# Minibinder variants against a luciferase-like domain-containing protein

The target is a luciferase-like domain-containing protein from Pseudomonadota, possibly a single domain of it.

Target sequence: MSSNQVVYGMAMRNFVAYPELPDPAALIERGVWLEDLGFESVWVWDHILLGVEPHFPIIESLSLLTALAVKTSTIKLGTGVLILPLRNPVILAKQLSSMDVISGGRLLLGLASGWYKREFDAVGIDFHQSGAGSWTRTWIFWSPCGPRTRLPASTRHTI

Starting binder sequence: SEEFQIFAEAPGGRIFFVDLQQDDDGRITAEVYAADSDHSVEFDIFTEDDEIRIEKRRDKDGDSDEPLASFPDAGDVPLLQVLSKLVELFEAS

A model of the two together, with the target as the first chain:
Amino acid sequence: MSSNQVVYGMAMRNFVAYPELPDPAALIERGVWLEDLGFESVWVWDHILLGVEPHFPIIESLSLLTALAVKTSTIKLGTGVLILPLRNPVILAKQLSSMDVISGGRLLLGLASGWYKREFDAVGIDFHQSGAGSWTRTWIFWSPCGPRTRLPASTRHTI
Amino acid sequence: SEEFQIFAEAPGGRIFFVDLQQDDDGRITAEVYAADSDHSVEFDIFTEDDEIRIEKRRDKDGDSDEPLASFPDAGDVPLLQVLSKLVELFEAS
Repeated sequence: MSSNQVVYGMAMRNFVAYPELPDPAALIERGVWLEDLGFESVWVWDHILLGVEPHFPIIESLSLLTALAVKTSTIKLGTGVLILPLRNPVILAKQLSSMDVISGGRLLLGLASGWYKREFDAVGIDFHQSGAGSWTRTWIFWSPCGPRTRLPASTRHTI
Repeated sequence: SEEFQIFAEAPGGRIFFVDLQQDDDGRITAEVYAADSDHSVEFDIFTEDDEIRIEKRRDKDGDSDEPLASFPDAGDVPLLQVLSKLVELFEAS
């Protein structure tokens, strides 16, 4: 371990403003490009729904990271950040362990409890009982806005 | 316009953010800040005459046009080299 150098990661927007649609091939190519440029990590946003009518089309974070894992070899693949209460924890654990194997151990997890009530409603989870009062540990290690922000630097980069 | 959110981790664990934006006129700006501070510095990045120049963005004090850094042979300059200079300039400010 002799590196005295700064390492870089990039948040990659896996959503676009309606009526445009995300281009998965372009997103994958950007991940490969970041790897070729020497970035240590790439991070994607986690939401089931995003925005207010019309919603922003978004490619689901874990699906996209799995596609990136197959097309890259060294870059670390991160959630910035994964909203834990939106998913069944047993199924999620299996999915994450599978992604870890597929990626060869390159998965990084930023975790959060969530803030967007509409996406909780969409998956049939009571927002107030799911995470706001019962889950307080989050990993927002790259956000400038504080330990509880659910979007990385989102108050500066939302919109 | 396009926006890129980049972060940098220095040896010792300090985290910096570099927010790059290119507007519809092709103007490139960077905002650099540390995760443990509310201070930020904005830079303009110009690519003219086969050169990349970094200048501090003009605001309250700013009417200085002197470049803080420049790189010849713009097409051969690695992106990470430019990012490293931006972080260096932020720390020096």

All structures and binding outcomes here come from computation, and none has been measured.

## The binder's first strand and helix

The first variant changes the starting binder by E3F, F4Y, D19N and L80Y. Predicted affinity is far lower, with no reliable bound arrangement. In the starting design, which remains the baseline, binder Glu3 forms a salt bridge with target Arg13, Phe4 rests on target Met10, and the helix residue Leu80 lies against target Tyr8, Gly38 and Phe39. Binder Asp19 makes no lasting contact. Losing the charge pair or crowding the helix contact could explain the drop, but the mutations are not separated.

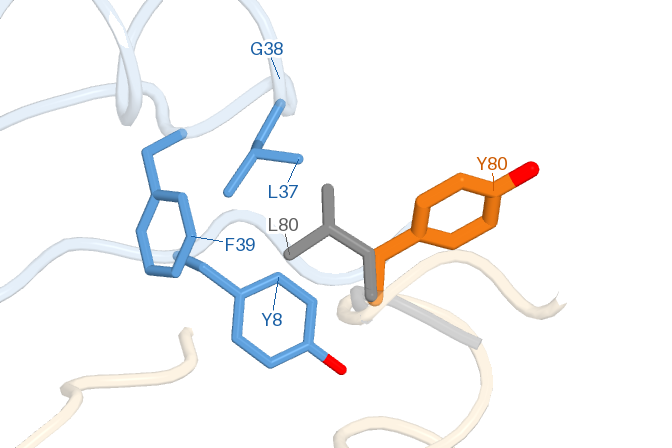
L80Y near target Tyr8, Leu37, Gly38 and Phe39, with the old side chain gray, the new one orange and target residues blue. Dashes in these pictures mark polar contacts in a single prediction; the text goes by what most predictions agree on, which may be fewer bonds.

E2H alone gives much lower predicted affinity, and the binder can no longer be placed with confidence. Binder Glu2 only grazes target Arg30, so direct contact explains little. A largely neutral histidine may give up a longer-range attraction to that arginine.

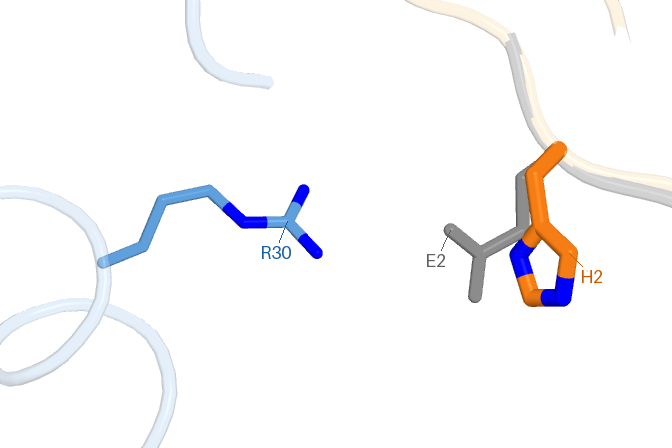
E2H beside target Arg30.

With F7Y, A10K, P11L and D38S, predicted affinity falls steeply and no dependable complex emerges. In the baseline, binder Phe7 pairs its backbone with target Gly9 and sets its ring against target Gly9, Trp43 and Trp142. Binder Pro11 covers target Asn4, Gln5 and Val6, while Ala10 and Asp38 merely brush the target. A hydroxyl among the aromatic rings, or a loop without its rigid proline, might be the cost.

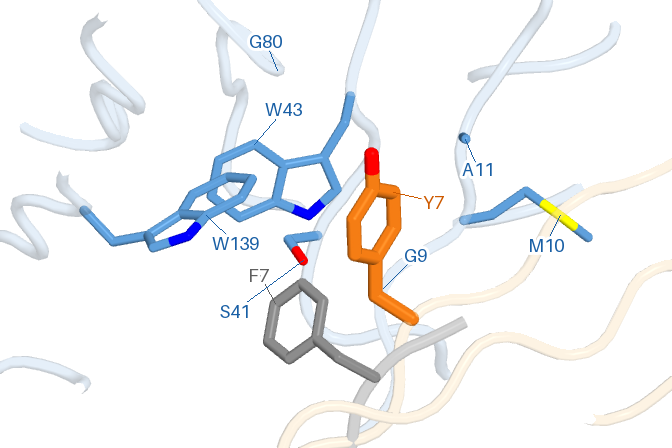
F7Y with target Gly9, Met10, Ala11, Ser41 and Trp43.

The combination of Q5L, Y33F, L80H and S84A also has far lower predicted affinity and an uncertain placement. Baseline Gln5 bonds through its backbone to target Ala11, and Tyr33 leans on target Arg156. Binder Leu80 and Ser84 both meet target Tyr8, the serine through hydrogen bonds. A polar histidine and a missing serine hydroxyl plausibly weaken that patch together, though neither is tested alone.

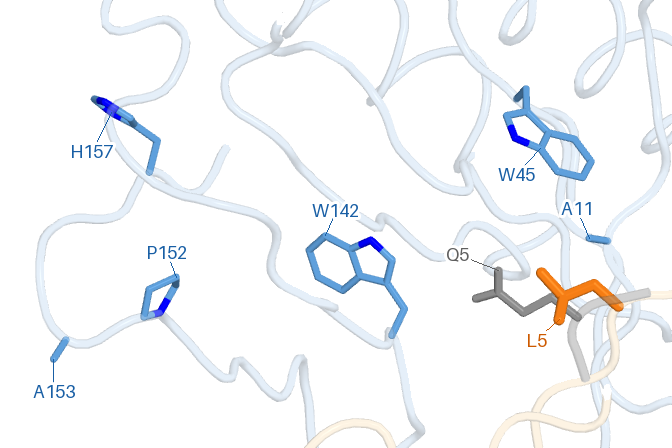
Q5L amid target Ala11, Trp45, Pro152 and His157.

## The strand pairing and a binder loop

E9D raises predicted affinity and becomes the baseline. The shorter aspartate keeps the backbone hydrogen bond to target Val7 and now also nestles against that residue, while binder Ala10 settles onto target Val6. Because the charge is unchanged, a closer fit at this end of the strand is a likely explanation.

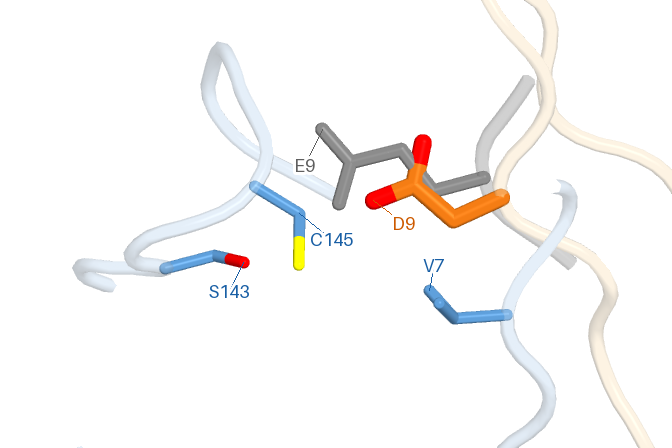
E9D with target Val7, Ser143 and Cys145.

Adding E3L, Q5D, A8G and Y33W lowers predicted affinity sharply and leaves the binding mode unresolved. Leucine cannot reproduce the salt bridge from binder Glu3 to target Arg13. The other mutations alter binder Gln5, which here hydrogen-bonds to target Ala11 and His157, Ala8, which touches target Tyr8, and Tyr33, which lies on target Arg156. Their separate effects are unknown.

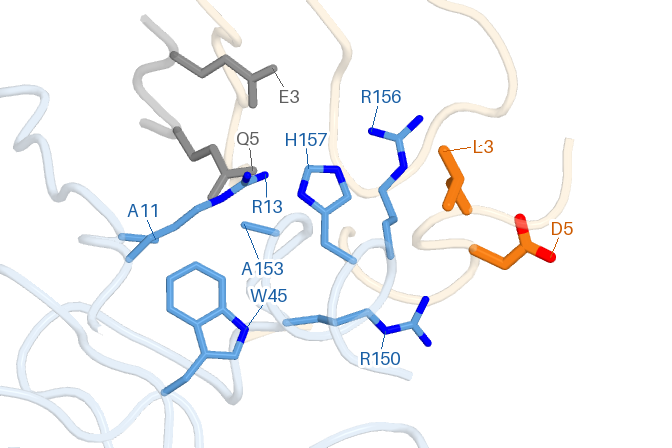
Q5D and E3L near target Ala11, Arg13, Trp45 and His157.

R58L leaves predicted affinity about the same and is not kept. The binder shifts on the target, but neither arginine nor leucine at this loop position makes a persistent contact, which fits the lack of an effect.

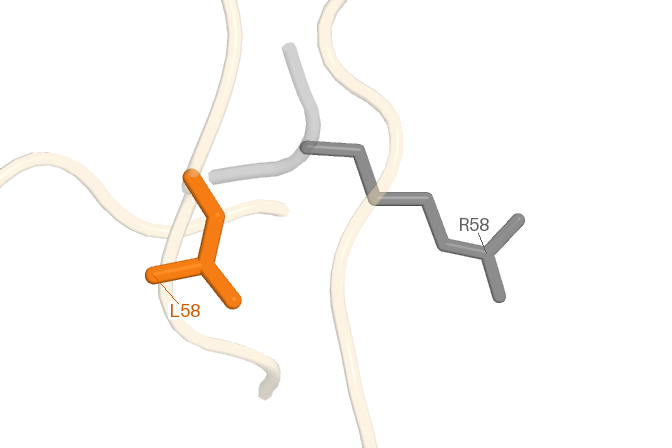
R58L, with no target residue near enough to show.

For E3Y, F4R, Q5N and D9P together, predicted affinity is much lower, and the binder finds no convincing position. Proline lacks the amide hydrogen used in strand pairing, so it may break the backbone link from binder Asp9 to target Val7. Arginine puts a charge where binder Phe4 meets the hydrophobic target residues Met10 and Trp33. The acid facing target Arg13 also disappears, and the side chain reaching target His157 shortens. Any of these could contribute.

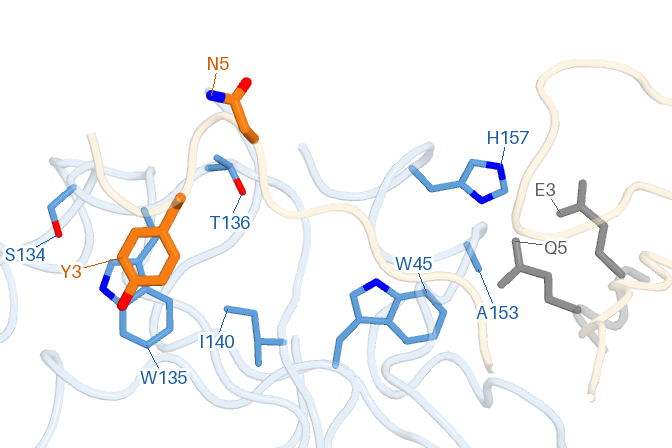
Q5N and E3Y with target Trp45, Trp135, Ala153 and His157.

## Around target Arg13, Met10 and Phe39

A variant carrying Q5D, F17K, E31K and L80V has far lower predicted affinity. Binder Asp5 keeps the backbone bond to target Ala11 and trades the hydrogen bond with target His157 for a salt bridge with Arg13. Elsewhere, contacts thin out. Binder Lys17 loses the phenylalanine's hold on target Leu151 and Pro152, Lys31 loses a faint touch on target Arg156, and Val80 reaches only target Tyr8. Binder Ala10 also leaves target Val6. The lost hydrophobic packing appears to outweigh the new charge pair.

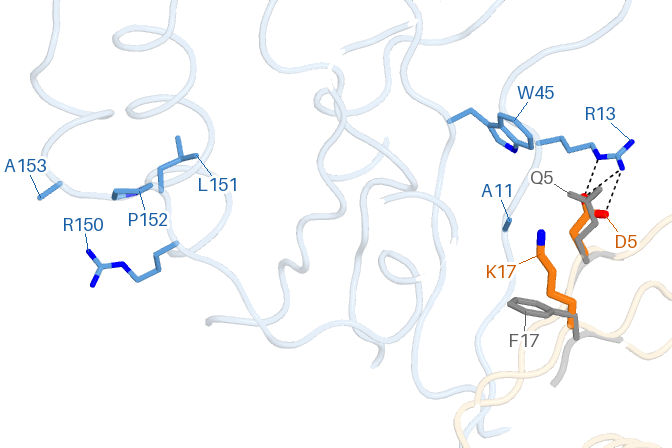
Q5D and F17K with target Ala11, Arg13, Leu151 and Pro152.

Q5H makes no appreciable difference to predicted affinity, so the baseline stands. The histidine retains the backbone bond to target Ala11, hydrogen-bonds to target Arg13, and rests against target His157 instead of bonding to it. This looks like an even exchange of polar contacts.

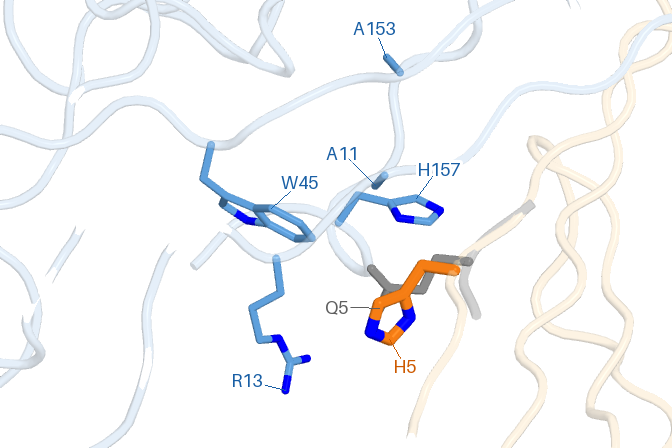
Q5H among target Ala11, Arg13 and His157.

I6L sends predicted affinity far lower, with no trustworthy placement of the binder. Binder Ile6 sits against target Met10 and Phe39. Leucine is the same size and similarly hydrophobic, so shape probably matters: isoleucine branches next to the backbone, which suits a strand and may fit this surface better.

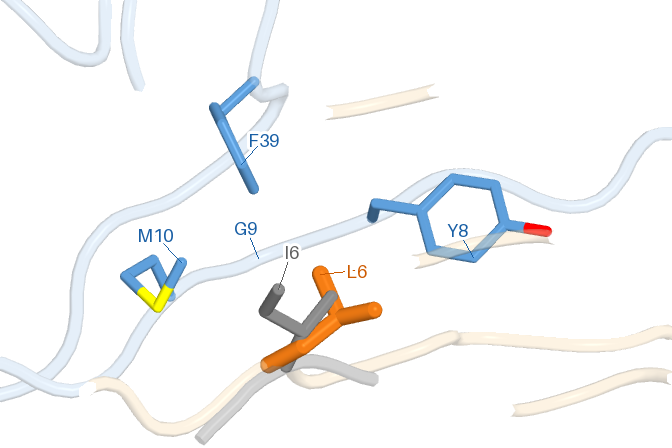
I6L facing target Tyr8, Gly9, Met10 and Phe39.

With L80V alone, predicted affinity is again much lower. The shorter valine still touches target Tyr8 but no longer reaches Gly38 or Phe39. Binder Ala10 and Pro11 also lose contact with target Val6 and Gln5, respectively, suggesting that the helix contact steadies the end of the strand. This mutation could be enough to account for the drop in the earlier combination containing it.

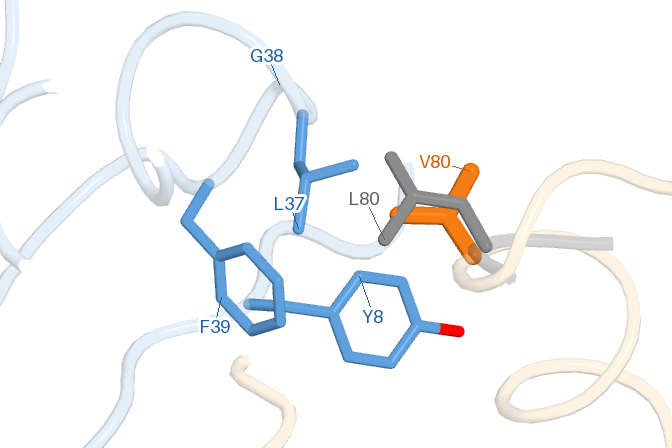
L80V opposite target Tyr8, Leu37, Gly38 and Phe39.

F4Y yields essentially unchanged predicted affinity and is not carried forward. The tyrosine stays on target Met10 but gives up the contact with target Trp33. Either aromatic ring seems acceptable, which points toward the other mutations in the first variant as the source of its drop, although the baseline differs.

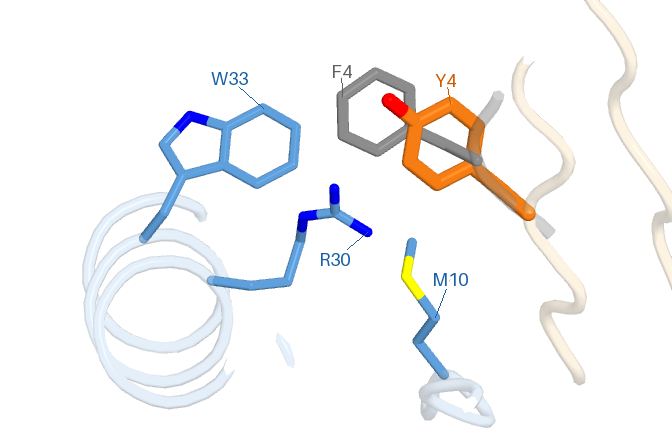
F4Y beside target Met10, Arg30 and Trp33.

## Around target Tyr8 and the interface rim

Combining Q5D, A8G, D9E and S84D gives higher predicted affinity, and this variant becomes the baseline. The binder shifts, and its Asp5 forms a salt bridge with target Arg13 while keeping the backbone bond to target Ala11. Binder Gly8 only skims target Tyr8, where alanine sat against it, but the helix engages that tyrosine more fully. Binder Asp84 keeps the serine's hydrogen bonds and adds packing, and Leu83 gains a backbone hydrogen bond to it. Binder position 9 returns to glutamate, still paired with target Val7, and the extra packing seen with E9D is lost.

Removing the alanine methyl may let the helix settle around target Tyr8, but no single mutation can be credited. Q5D and A8G both also occur in variants with far lower predicted affinity, so neither guarantees a gain.

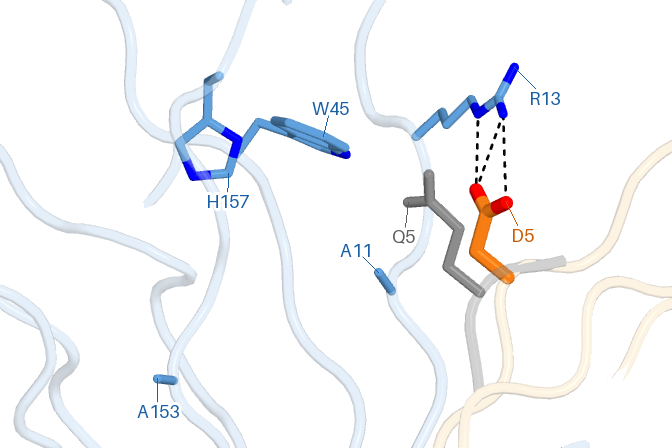
Q5D with target Ala11, Arg13, Trp45 and His157.

On this baseline, I6H greatly lowers predicted affinity, and the complex is no longer well defined. Binder Ile6 now contacts target Tyr8 as well as Met10 and Phe39. A flat, polar imidazole probably suits that hydrophobic cluster poorly, and like leucine it lacks isoleucine's branch near the backbone.

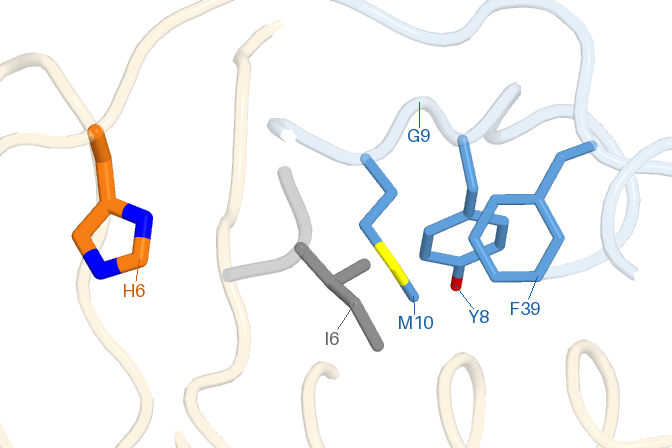
I6H near target Tyr8, Gly9, Met10 and Phe39.

After A74R, predicted affinity stays roughly level, and the mutation is not retained. Neither side chain at this binder loop position holds a contact with the target. Binder Leu79 picks up a contact with target Leu37, without evident benefit.

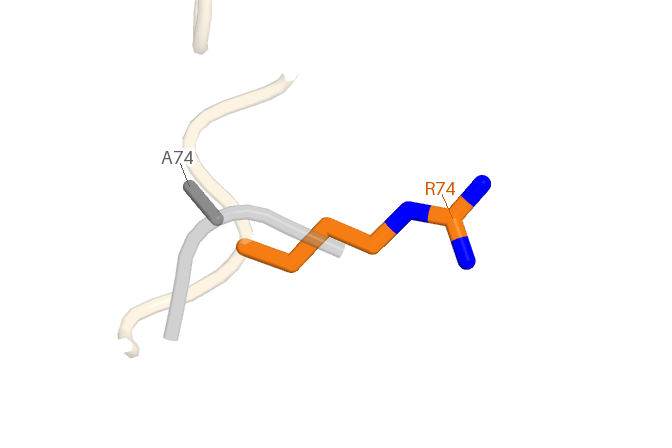
A74R, with no target residue close enough to draw.

## What the target asks of a binder

The best design carries Q5D, A8G and S84D, with E9D having been reversed. Its predicted affinity is far higher than that of the starting design, and its interface is modelled with confidence.

Final binder sequence: SEEFDIFGEAPGGRIFFVDLQQDDDGRITAEVYAADSDHSVEFDIFTEDDEIRIEKRRDKDGDSDEPLASFPDAGDVPLLQVLDKLVELFEAS

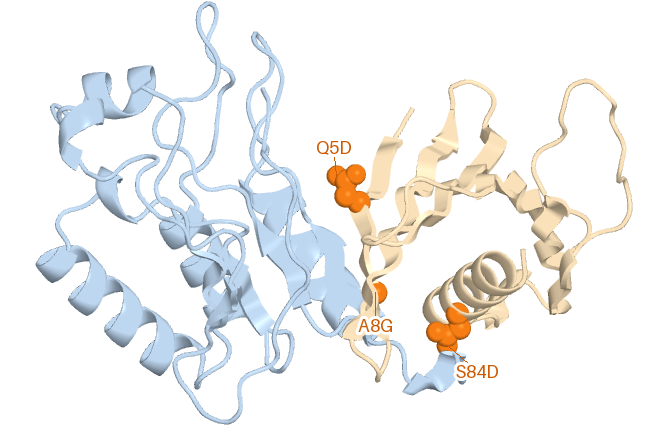
The final complex, with the target pale blue, the binder pale orange and side chains that differ from the start as orange spheres.

The predictions favor a binder strand whose positions 5, 7 and 9 pair through the backbone with target Ala11, Gly9 and Val7. Along it, they favor an aromatic ring at position 4 on target Met10, isoleucine at 6 against target Tyr8, Met10 and Phe39, and phenylalanine retained at 7 beside target Trp43. Acidic side chains complement the target's arginines: in the best design, binder Glu2 pairs with target Arg30, and binder Glu3 and Asp5 with target Arg13.

On the binder helix, the favored arrangement has leucines at 79, 80 and 83 covering the patch around target Tyr8 and Phe39, with a hydrogen-bonding residue such as aspartate at 84. The clearest changes to avoid are histidine at 2, leucine or histidine at 6, and valine at 80. Removing the acid at 3 or putting proline into the paired strand also looks risky, though that evidence comes only from combined mutations. The substitutions tried at binder loop positions 58 and 74 offer no predicted gain.